Side-chain replacements in a nanobody against a bacterial SRPBCC domain-containing protein

The target is a bacterial SRPBCC domain-containing protein: MGNSSSTFEVRVTREFPVPVDSAYAAWTTPELLMQWWGPLGFTCPVANLDVRVGGVSLVAMRAPAQFGGGDMFNTWTYTLVDPPNRLEFEMRFTDANGEAISPADVGIPAGVPDTVPHVVTFASVGEGGSRLSVTEYGYTVEEARDGSQAGLDQCLDKLATLLGDGSTAAVDTRR

The starting binder is a nanobody, numbered sequentially along its chain: QVQLQESGGGLVQAGGSLRLSCAASGNISPNDNMGWYRQAPGKEREFVAAILVFGLKFYADSVKGRFTISRDNAKNTVYLQMNSLKPEDTAVYYCASGDGEYWGQGTQVTVSS

Folding the sequences together gives this model.
């Protein structure tokens, strides 16, 4: 029932010195996503993307070996794809085959829902810049929301490093 | 530019409890990954417990059910509550941050029978 008024949202906004197409490509190109998805110390060994409405991407983040290691898989099932400005998808926790599991099965604390809706927007700012906003819904415990937001912030710090030393050439669509 | 300082070690009888603290200062996020490791004399350093940015917690098999890691983000401090201590838990305990880039000086825990 996601509307019990007890839910908390993740909301993060970042600006990057790259065009919107470059920021969008970082979310929709496997080779790029694999460079930044996952908080500090994590890597992203799997990004099998199918970015279309009804498409299902399979992504993984790998915990650092010193913390026990292991891969955490998610599926992203897209409900809206509006290049280069907007993605909406539902994230679920899964095994390596994309079969749904509960967040508890991978050690995620209580308050993270089985399905986490995401809205990602990309807007032009200034000359050649972009603004990315990510909103996540459905957290039922404030600490769980806070932890997830911190994790997303760390992913976006890595994205800022990737985009700050140059945009991808594949997304120069300025005319 | 992260400094870590462990405290709370000491001598305790088997079956007893201790709470270790790791105070972090410098350029550190309150949600950075933090871990506890230990090294007994003549042995390699081994993983004990970690708390990650999602609140995800990991424990070595040898301490599961006895040790609990927690975090107080307002104080930039991570704790290790050690219950039902055994002589084999005797070691210098270290905290570490990030990918093991920063380490504390260690605190001695000695469990006597």
């Amino acid at each position: 029932m996601g509307n019990s008024s007890s839910t908390f949202e993740v909301r993060v906004t970042r600006e990057f010195p790259v065009p919107v197409d470059s920021a969008y490509a970082a979310w929709t190109t496997p080779e790029l996503l694999m460079q930044w998805w996952g908080p500090l110390g994590f890597t992203c060994p799997v990004a099998n993307l199918d970015v279309r409405v009804g498409g299902v991407s399979l992504v993984a983040m790998r915990a650092p070996a010193q913390f026990g290691g292991g891969d955490m898989f998610n599926t992203w099932t897209y409900t809206l794809v509006d290049p280069p400005n907007r993605l909406e998808f539902e994230m679920r926790f899964t095994d390596a085959n994309g079969e749904a599991i509960s967040p508890a099965d991978v050690g995620i604390p209580a308050g993270v829902p089985d399905t986490v809706p995401h809205v990602v927007t990309f807007a032009s700012v200034g000359e050649g810049g972009s603004r990315l906003s990510v909103t996540e819904y459905g957290y039922t415990v404030e600490e769980a929301r806070d932890g997830s937001q911190a994790g997303l912030d760390q992913c976006l710090d890595k994205l800022a490093t990737l985009l700050g030393d140059g945009s991808t050439a594949a997304v120069d669509t300025r005319r | 530019q992260v400094q870590l300082q462990e405290s709370g070690g000491g001598l305790v009888q088997a079956g007893g409890s201790l709470r270790l603290s790791c105070a972090a200062s410098g350029n550190i996020s309150p949600n950075d990954n933090m871990g506890w490791y230990r090294q007994a004399p003549g042995k390699e350093r081994e993983f004990v417990a970690a708390i990650l940015v999602f609140g995800l917690k990991f424990y070595a098999d040898s301490v599961k059910g006895r040790f609990t890691i927690s975090r107080d983000n307002a104080k930039n401090t991570v704790y290790l509550q050690m219950n039902s201590l055994k002589p084999e838990d005797t070691a210098v305990y270290y905290c570490a941050s990030g990918d093991g880039e920063y380490w504390g000086q260690g605190t001695q825990v000695t469990v006597s029978s």

All structures and binding effects described here are computed predictions, and none has been measured.

The N31L/G100A variant is predicted to leave the binder about as able to bind the target as before. In the binder's CDR1, N31 rests against target A150, whereas leucine finds no steady partner. In CDR3, G100 only grazes target Q66, and alanine makes no lasting contact. Neither original contact seems essential, and the starting design remains the running best.

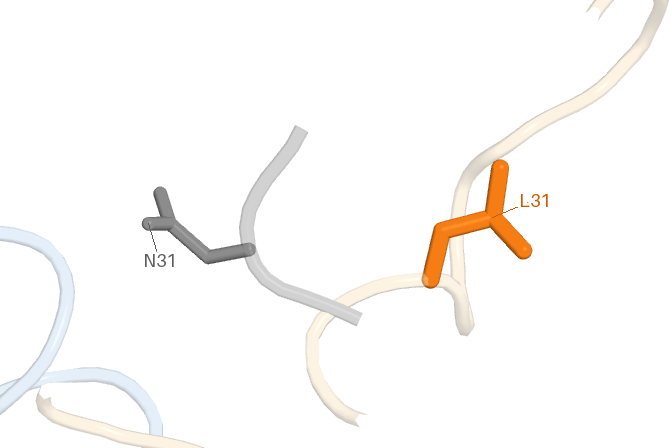
N31L is shown with the old binder laid onto the new pose, the old side chain gray and the new one orange; target residues, blue in close-ups, are too distant to be drawn here. The close-ups each come from a single predicted structure, whose polar contacts are dashed; some don't hold up in repeat predictions, and the text doesn't count them.

If we introduce D32N/A50F, we expect looser binding. Binder D32 hardly reaches target Q154, but A50, in CDR2, lies against target F67. The variant cannot be placed on the target with confidence. A phenyl ring may crowd the spot where alanine's methyl group fits, although D32N could also contribute. Both replacements are dropped.

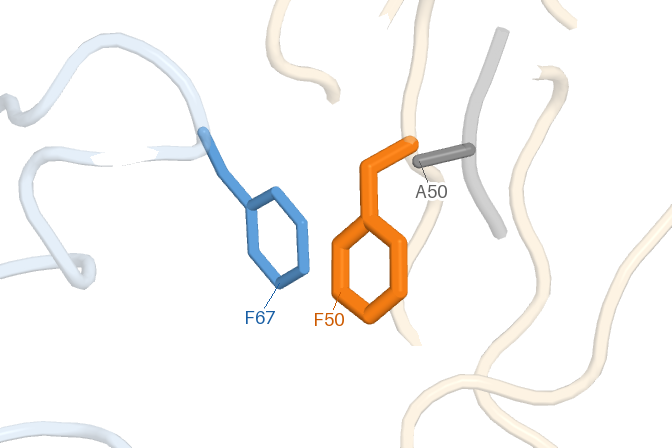
A50F is shown with target F67.

Relative to the running best, L52F/G55N gives a roughly equivalent binder in the prediction. Binder L52 touches target F42 and F67, and phenylalanine keeps both while adding P64. N55 settles against target P109, which glycine only brushes. Meanwhile binder F54 trades target P39 for G147. The added contact brings no clear benefit, so the running best stands.

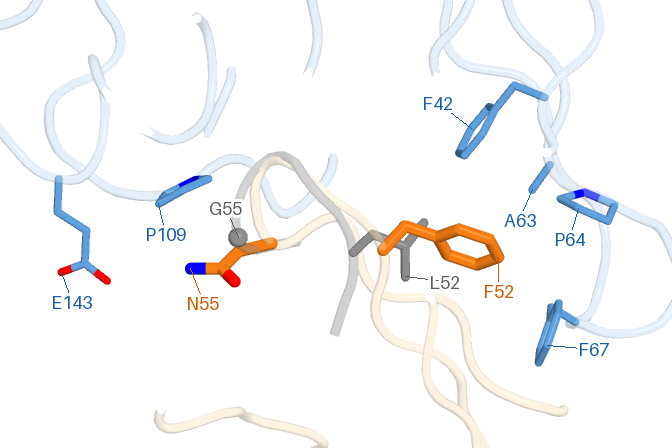
L52F/G55N is shown with target residues including F42, P64, F67 and P109.

If the binder is edited by L56I/G100L, it is predicted to bind more strongly. Binder L56 skims target M72 and V106 through I108, while isoleucine, branched closer to the backbone, packs against M72. L100 lays a side chain against target Q66, which glycine scarcely meets. Closer packing at either site could explain the gain, and this variant becomes the running best.

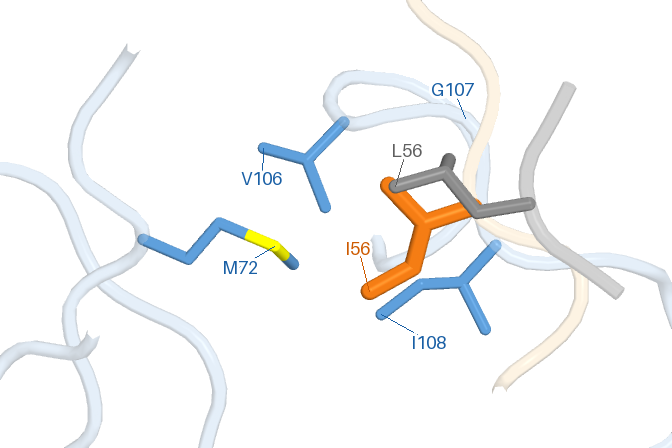
L56I is shown with target M72, V106, G107 and I108.

The V53A/F54R variant is expected to leave the binder far less able to bind. In the running best, V53 contacts target P39, A150, G151 and Q154, and its neighbor F54 contacts target P39, M61, S148 and G151. No reliable pose emerges for the variant. Alanine removes packing surface and arginine brings a charge to a largely nonpolar patch, so either could be responsible. Neither is kept.

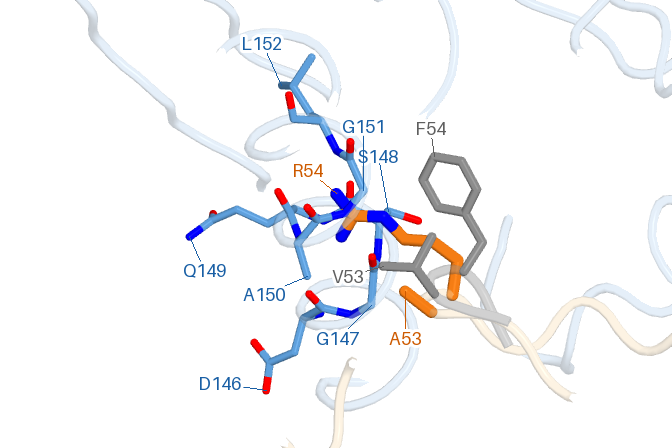
V53A/F54R is laid onto the earlier design's pose, beside target D146 through L152.

With D32K/I56V, we expect binding to hold about steady. Binder position 32 has no stable target contact with either charge, which may explain why the reversal is tolerated. The smaller V56 still meets target M72 and also reaches I108. Elsewhere, binder F58 gains target F42, while binder N31 loses target A150 and binder V53 loses target P39 and A150. The running best is unchanged.

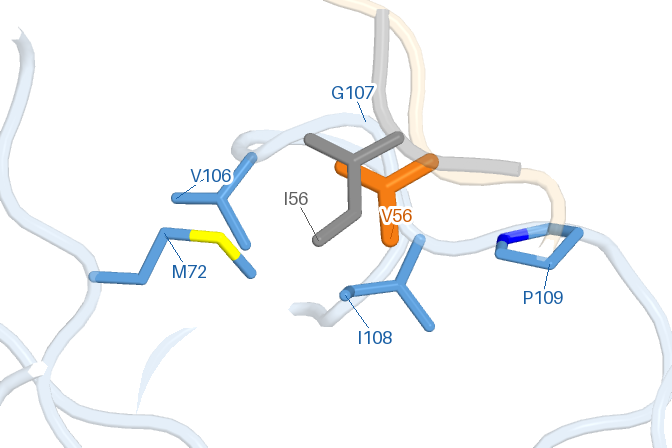
I56V is shown with target M72 and V106 through P109.

Relative to the running best, D32N/G35F makes a much poorer predicted binder. Neither original CDR1 residue has a steady target contact, and the variant's placement is uncertain, so contacts do not explain the loss. Position 35 lies in a strand of the nanobody, where a ring in place of glycine might crowd its neighbors or nearby target F67. The pair is discarded.

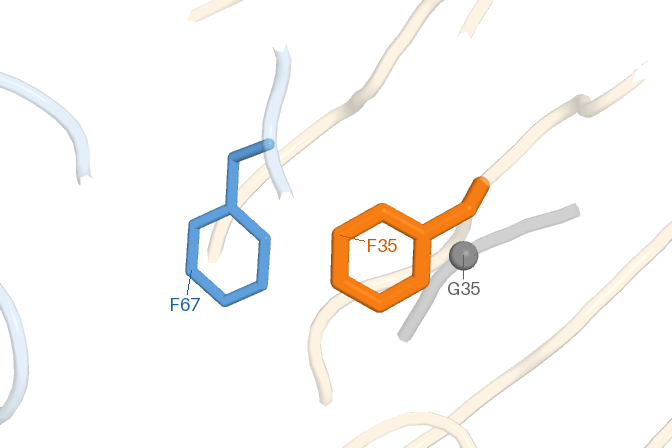
G35F is shown with target F67.

Edited by M34E/V53T, the binder is predicted to bind about as strongly. Binder M34 has no regular target partner, and glutamate only grazes target F67. Threonine, shaped like valine but more polar, loses the packing at position 53. In CDR3, L100 gains target F67, and a D99 hydrogen bond to target Q66 appears as one from the binder's G98 backbone disappears. These gains may offset the losses, and the variant is not adopted.

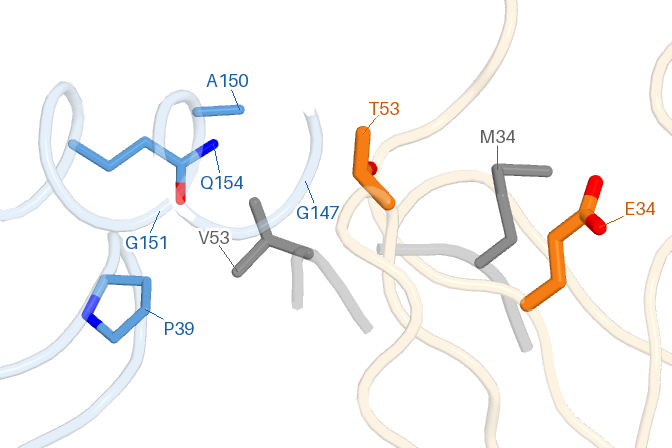
M34E/V53T is shown with target P39, G147, A150, G151 and Q154.

The N33L/G55S variant is predicted to leave the binder less able to bind. Binder N33 sits against target F67, while G55 lightly touches target G107 and P109. The variant has no dependable pose to inspect. Leucine removes an amide that can form hydrogen bonds, and serine may restrict a turn that glycine allows, but the two effects cannot be separated. Neither replacement goes forward.

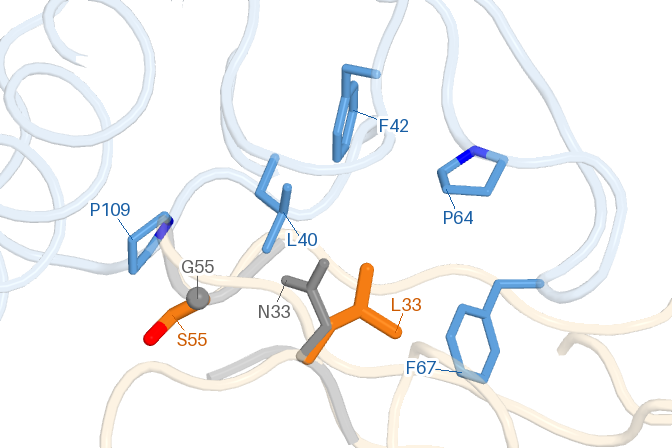
N33L/G55S is shown with target L40, F42, P64, F67 and P109.

If we introduce V53I/F58N, the prediction is much tighter binding. Isoleucine keeps all of valine's partners and, with its extra carbon, reaches target F42. Binder F58 leans on target A63, whereas asparagine hydrogen-bonds to the backbone of target F67 and G69 and lies against G68. A glycine-rich loop leaves its backbone accessible, which plausibly suits a small amide.

In CDR3, binder L100 gains target F67, and a hydrogen bond from binder D99 to target Q66 replaces the one from binder G98. Either replacement may drive the improvement, and both enter the running best.

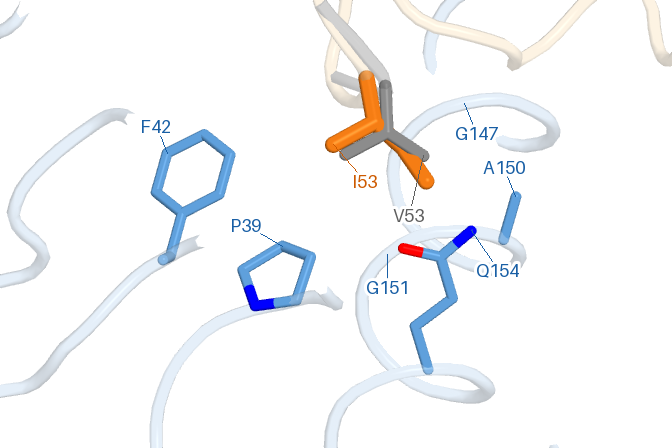
V53I is shown with target P39, F42, G147, A150, G151 and Q154.

Relative to this running best, N31A/L52I makes a far better predicted binder. A31 keeps asparagine's contact with target A150 and adds Q154, while I52 holds target F42 but gives up F67. Around them, binder P30 meets target A150, binder D32 hydrogen-bonds to target Q154, and binder N33 hydrogen-bonds to the backbone of target L40.

Some CDR2 packing goes: I53 loses target G151, and F54 loses target P39 and M61. Together the replacements seem to let CDR1 sit closer to the target, outweighing those losses. This variant becomes the running best.

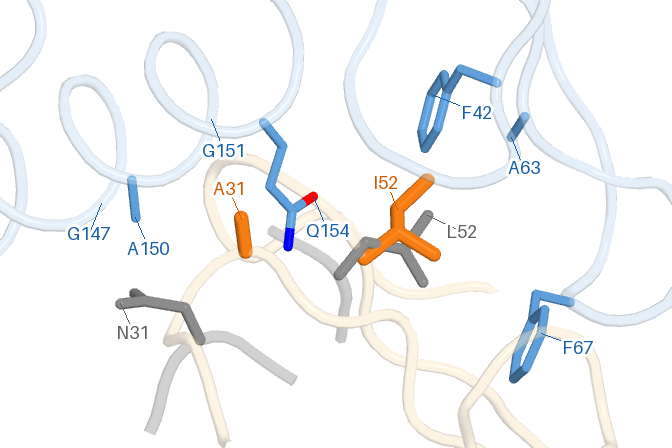
N31A/L52I is shown with target residues including F42, F67, A150 and Q154.

If the binder is edited by G55L/N58K, it is expected to bind far less strongly. L55 reaches target P109 and E143, where glycine makes only glancing contact with G107 and P109. K58 keeps the hydrogen bond to target G69 but loses the one to F67 and the packing against G68. The newly gained contacts of binder P30, D32 and N33 also vanish. Binder I52 picks up target F67 and binder F54 picks up target G147, apparently too little to compensate. The pair is dropped.

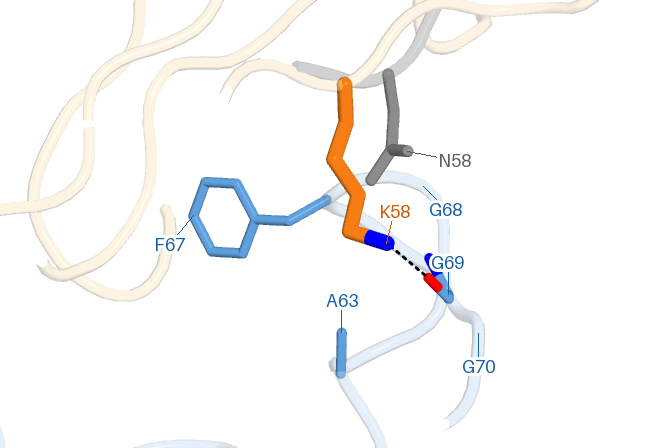
N58K is shown with target A63 and F67 through G70.

The G35I/S97Y variant is modelled as less able to bind the target. I35 presses against target F67, which glycine hardly touches, while Y97 loses serine's faint contact with that ring. The pose shifts: binder I52 and I53 gain packing, but P30 and A31 come away from the target helix around A150. Added bulk near target F67 may displace the binder, and the running best stays.

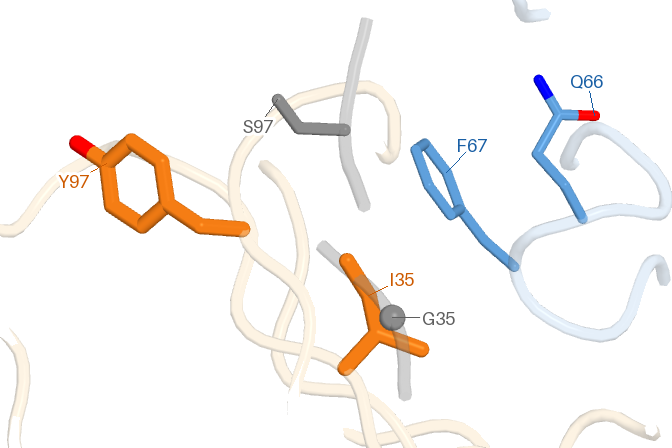
G35I/S97Y is shown with target Q66 and F67.

If we introduce I53L/L100Q, we expect essentially steady binding. L53 retains isoleucine's contacts with target P39 and F42 and adds M61, while Q100 loses leucine's contacts with target Q66 and F67. The effects may cancel, or both may be small. The variant is not carried forward.

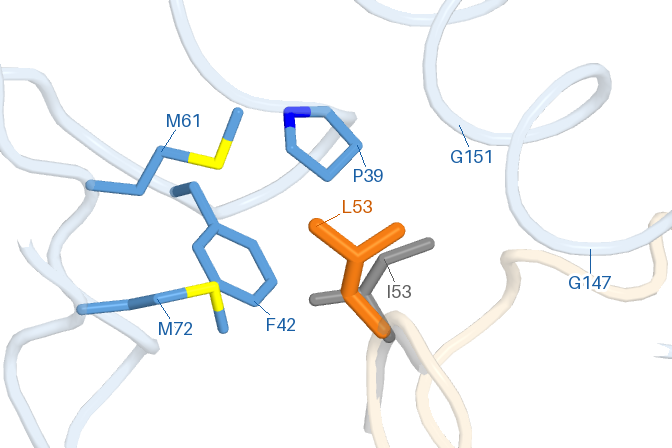
I53L is shown with target residues including P39, F42 and M61.

Relative to the running best, P30K/N58D is predicted to make a far poorer binder. Binder P30 rests on target A150, and N58 bonds to the backbone of target F67 and G69. The variant yields no trustworthy pose. Aspartate matches asparagine in size but is charged and lacks its side-chain hydrogen-bond donor, which may spoil the fit to the loop. Losing proline could also loosen CDR1. Neither replacement is kept.

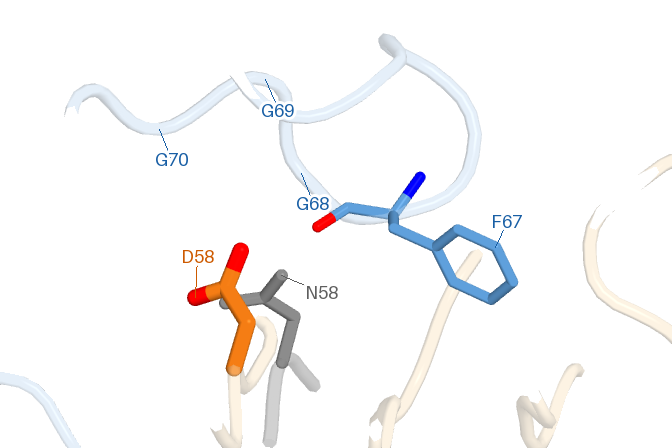
N58D is shown with target F67 through G70.

The overall best design carries N31A/L52I/V53I/L56I/F58N/G100L and has a confidently modelled interface. It is predicted to bind far better than the start: QVQLQESGGGLVQAGGSLRLSCAASGNISPADNMGWYRQAPGKEREFVAAIIIFGIKNYADSVKGRFTISRDNAKNTVYLQMNSLKPEDTAVYYCASGDLEYWGQGTQVTVSS

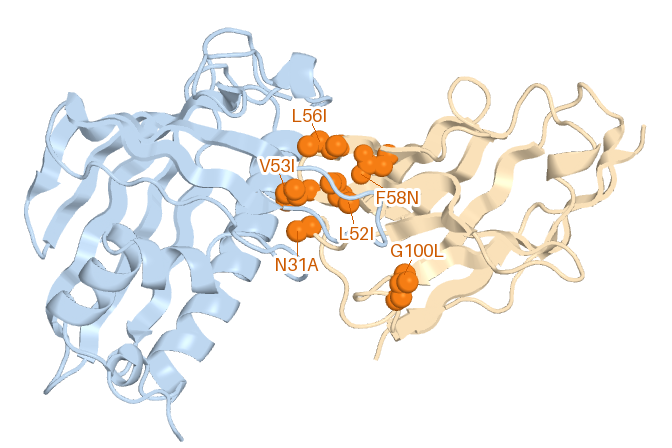
The final complex is shown with the target pale blue, the binder pale orange and the side chains that differ from the start as orange spheres.

The predictions favor a binder that surrounds the target's Q66 to G69 loop without crowding it. Binder N33, F47, A50 and L100 pack around target F67, and binder Y37 and D99 hydrogen-bond to target Q66. At binder position 58, a small neutral amide appears to suit the loop's backbone.

They also favor nonpolar CDR2 side chains, with I52 and I53 on target F42, and F54 and I56 on target M72 and I108. There is some latitude, since valine at 56, threonine or leucine at 53, and glutamine at CDR3 position 100 each appear in a variant with little predicted change. In CDR1, compact P30 and A31 fit against target A150, while polar D32 and N33 bond to target Q154 and the L40 backbone. Framework N73 adds a hydrogen bond to target E143.

The predictions disfavor variants with bulk at binder position 35 or 50, a charge at 30, 54 or 58, or leucine at 33. Each of those replacements comes paired with another, so the individual cautions are inferences. Extra packing is favored only selectively, and appears to be a poor trade when it costs the CDR1 contacts or the hydrogen bonds to the target loop.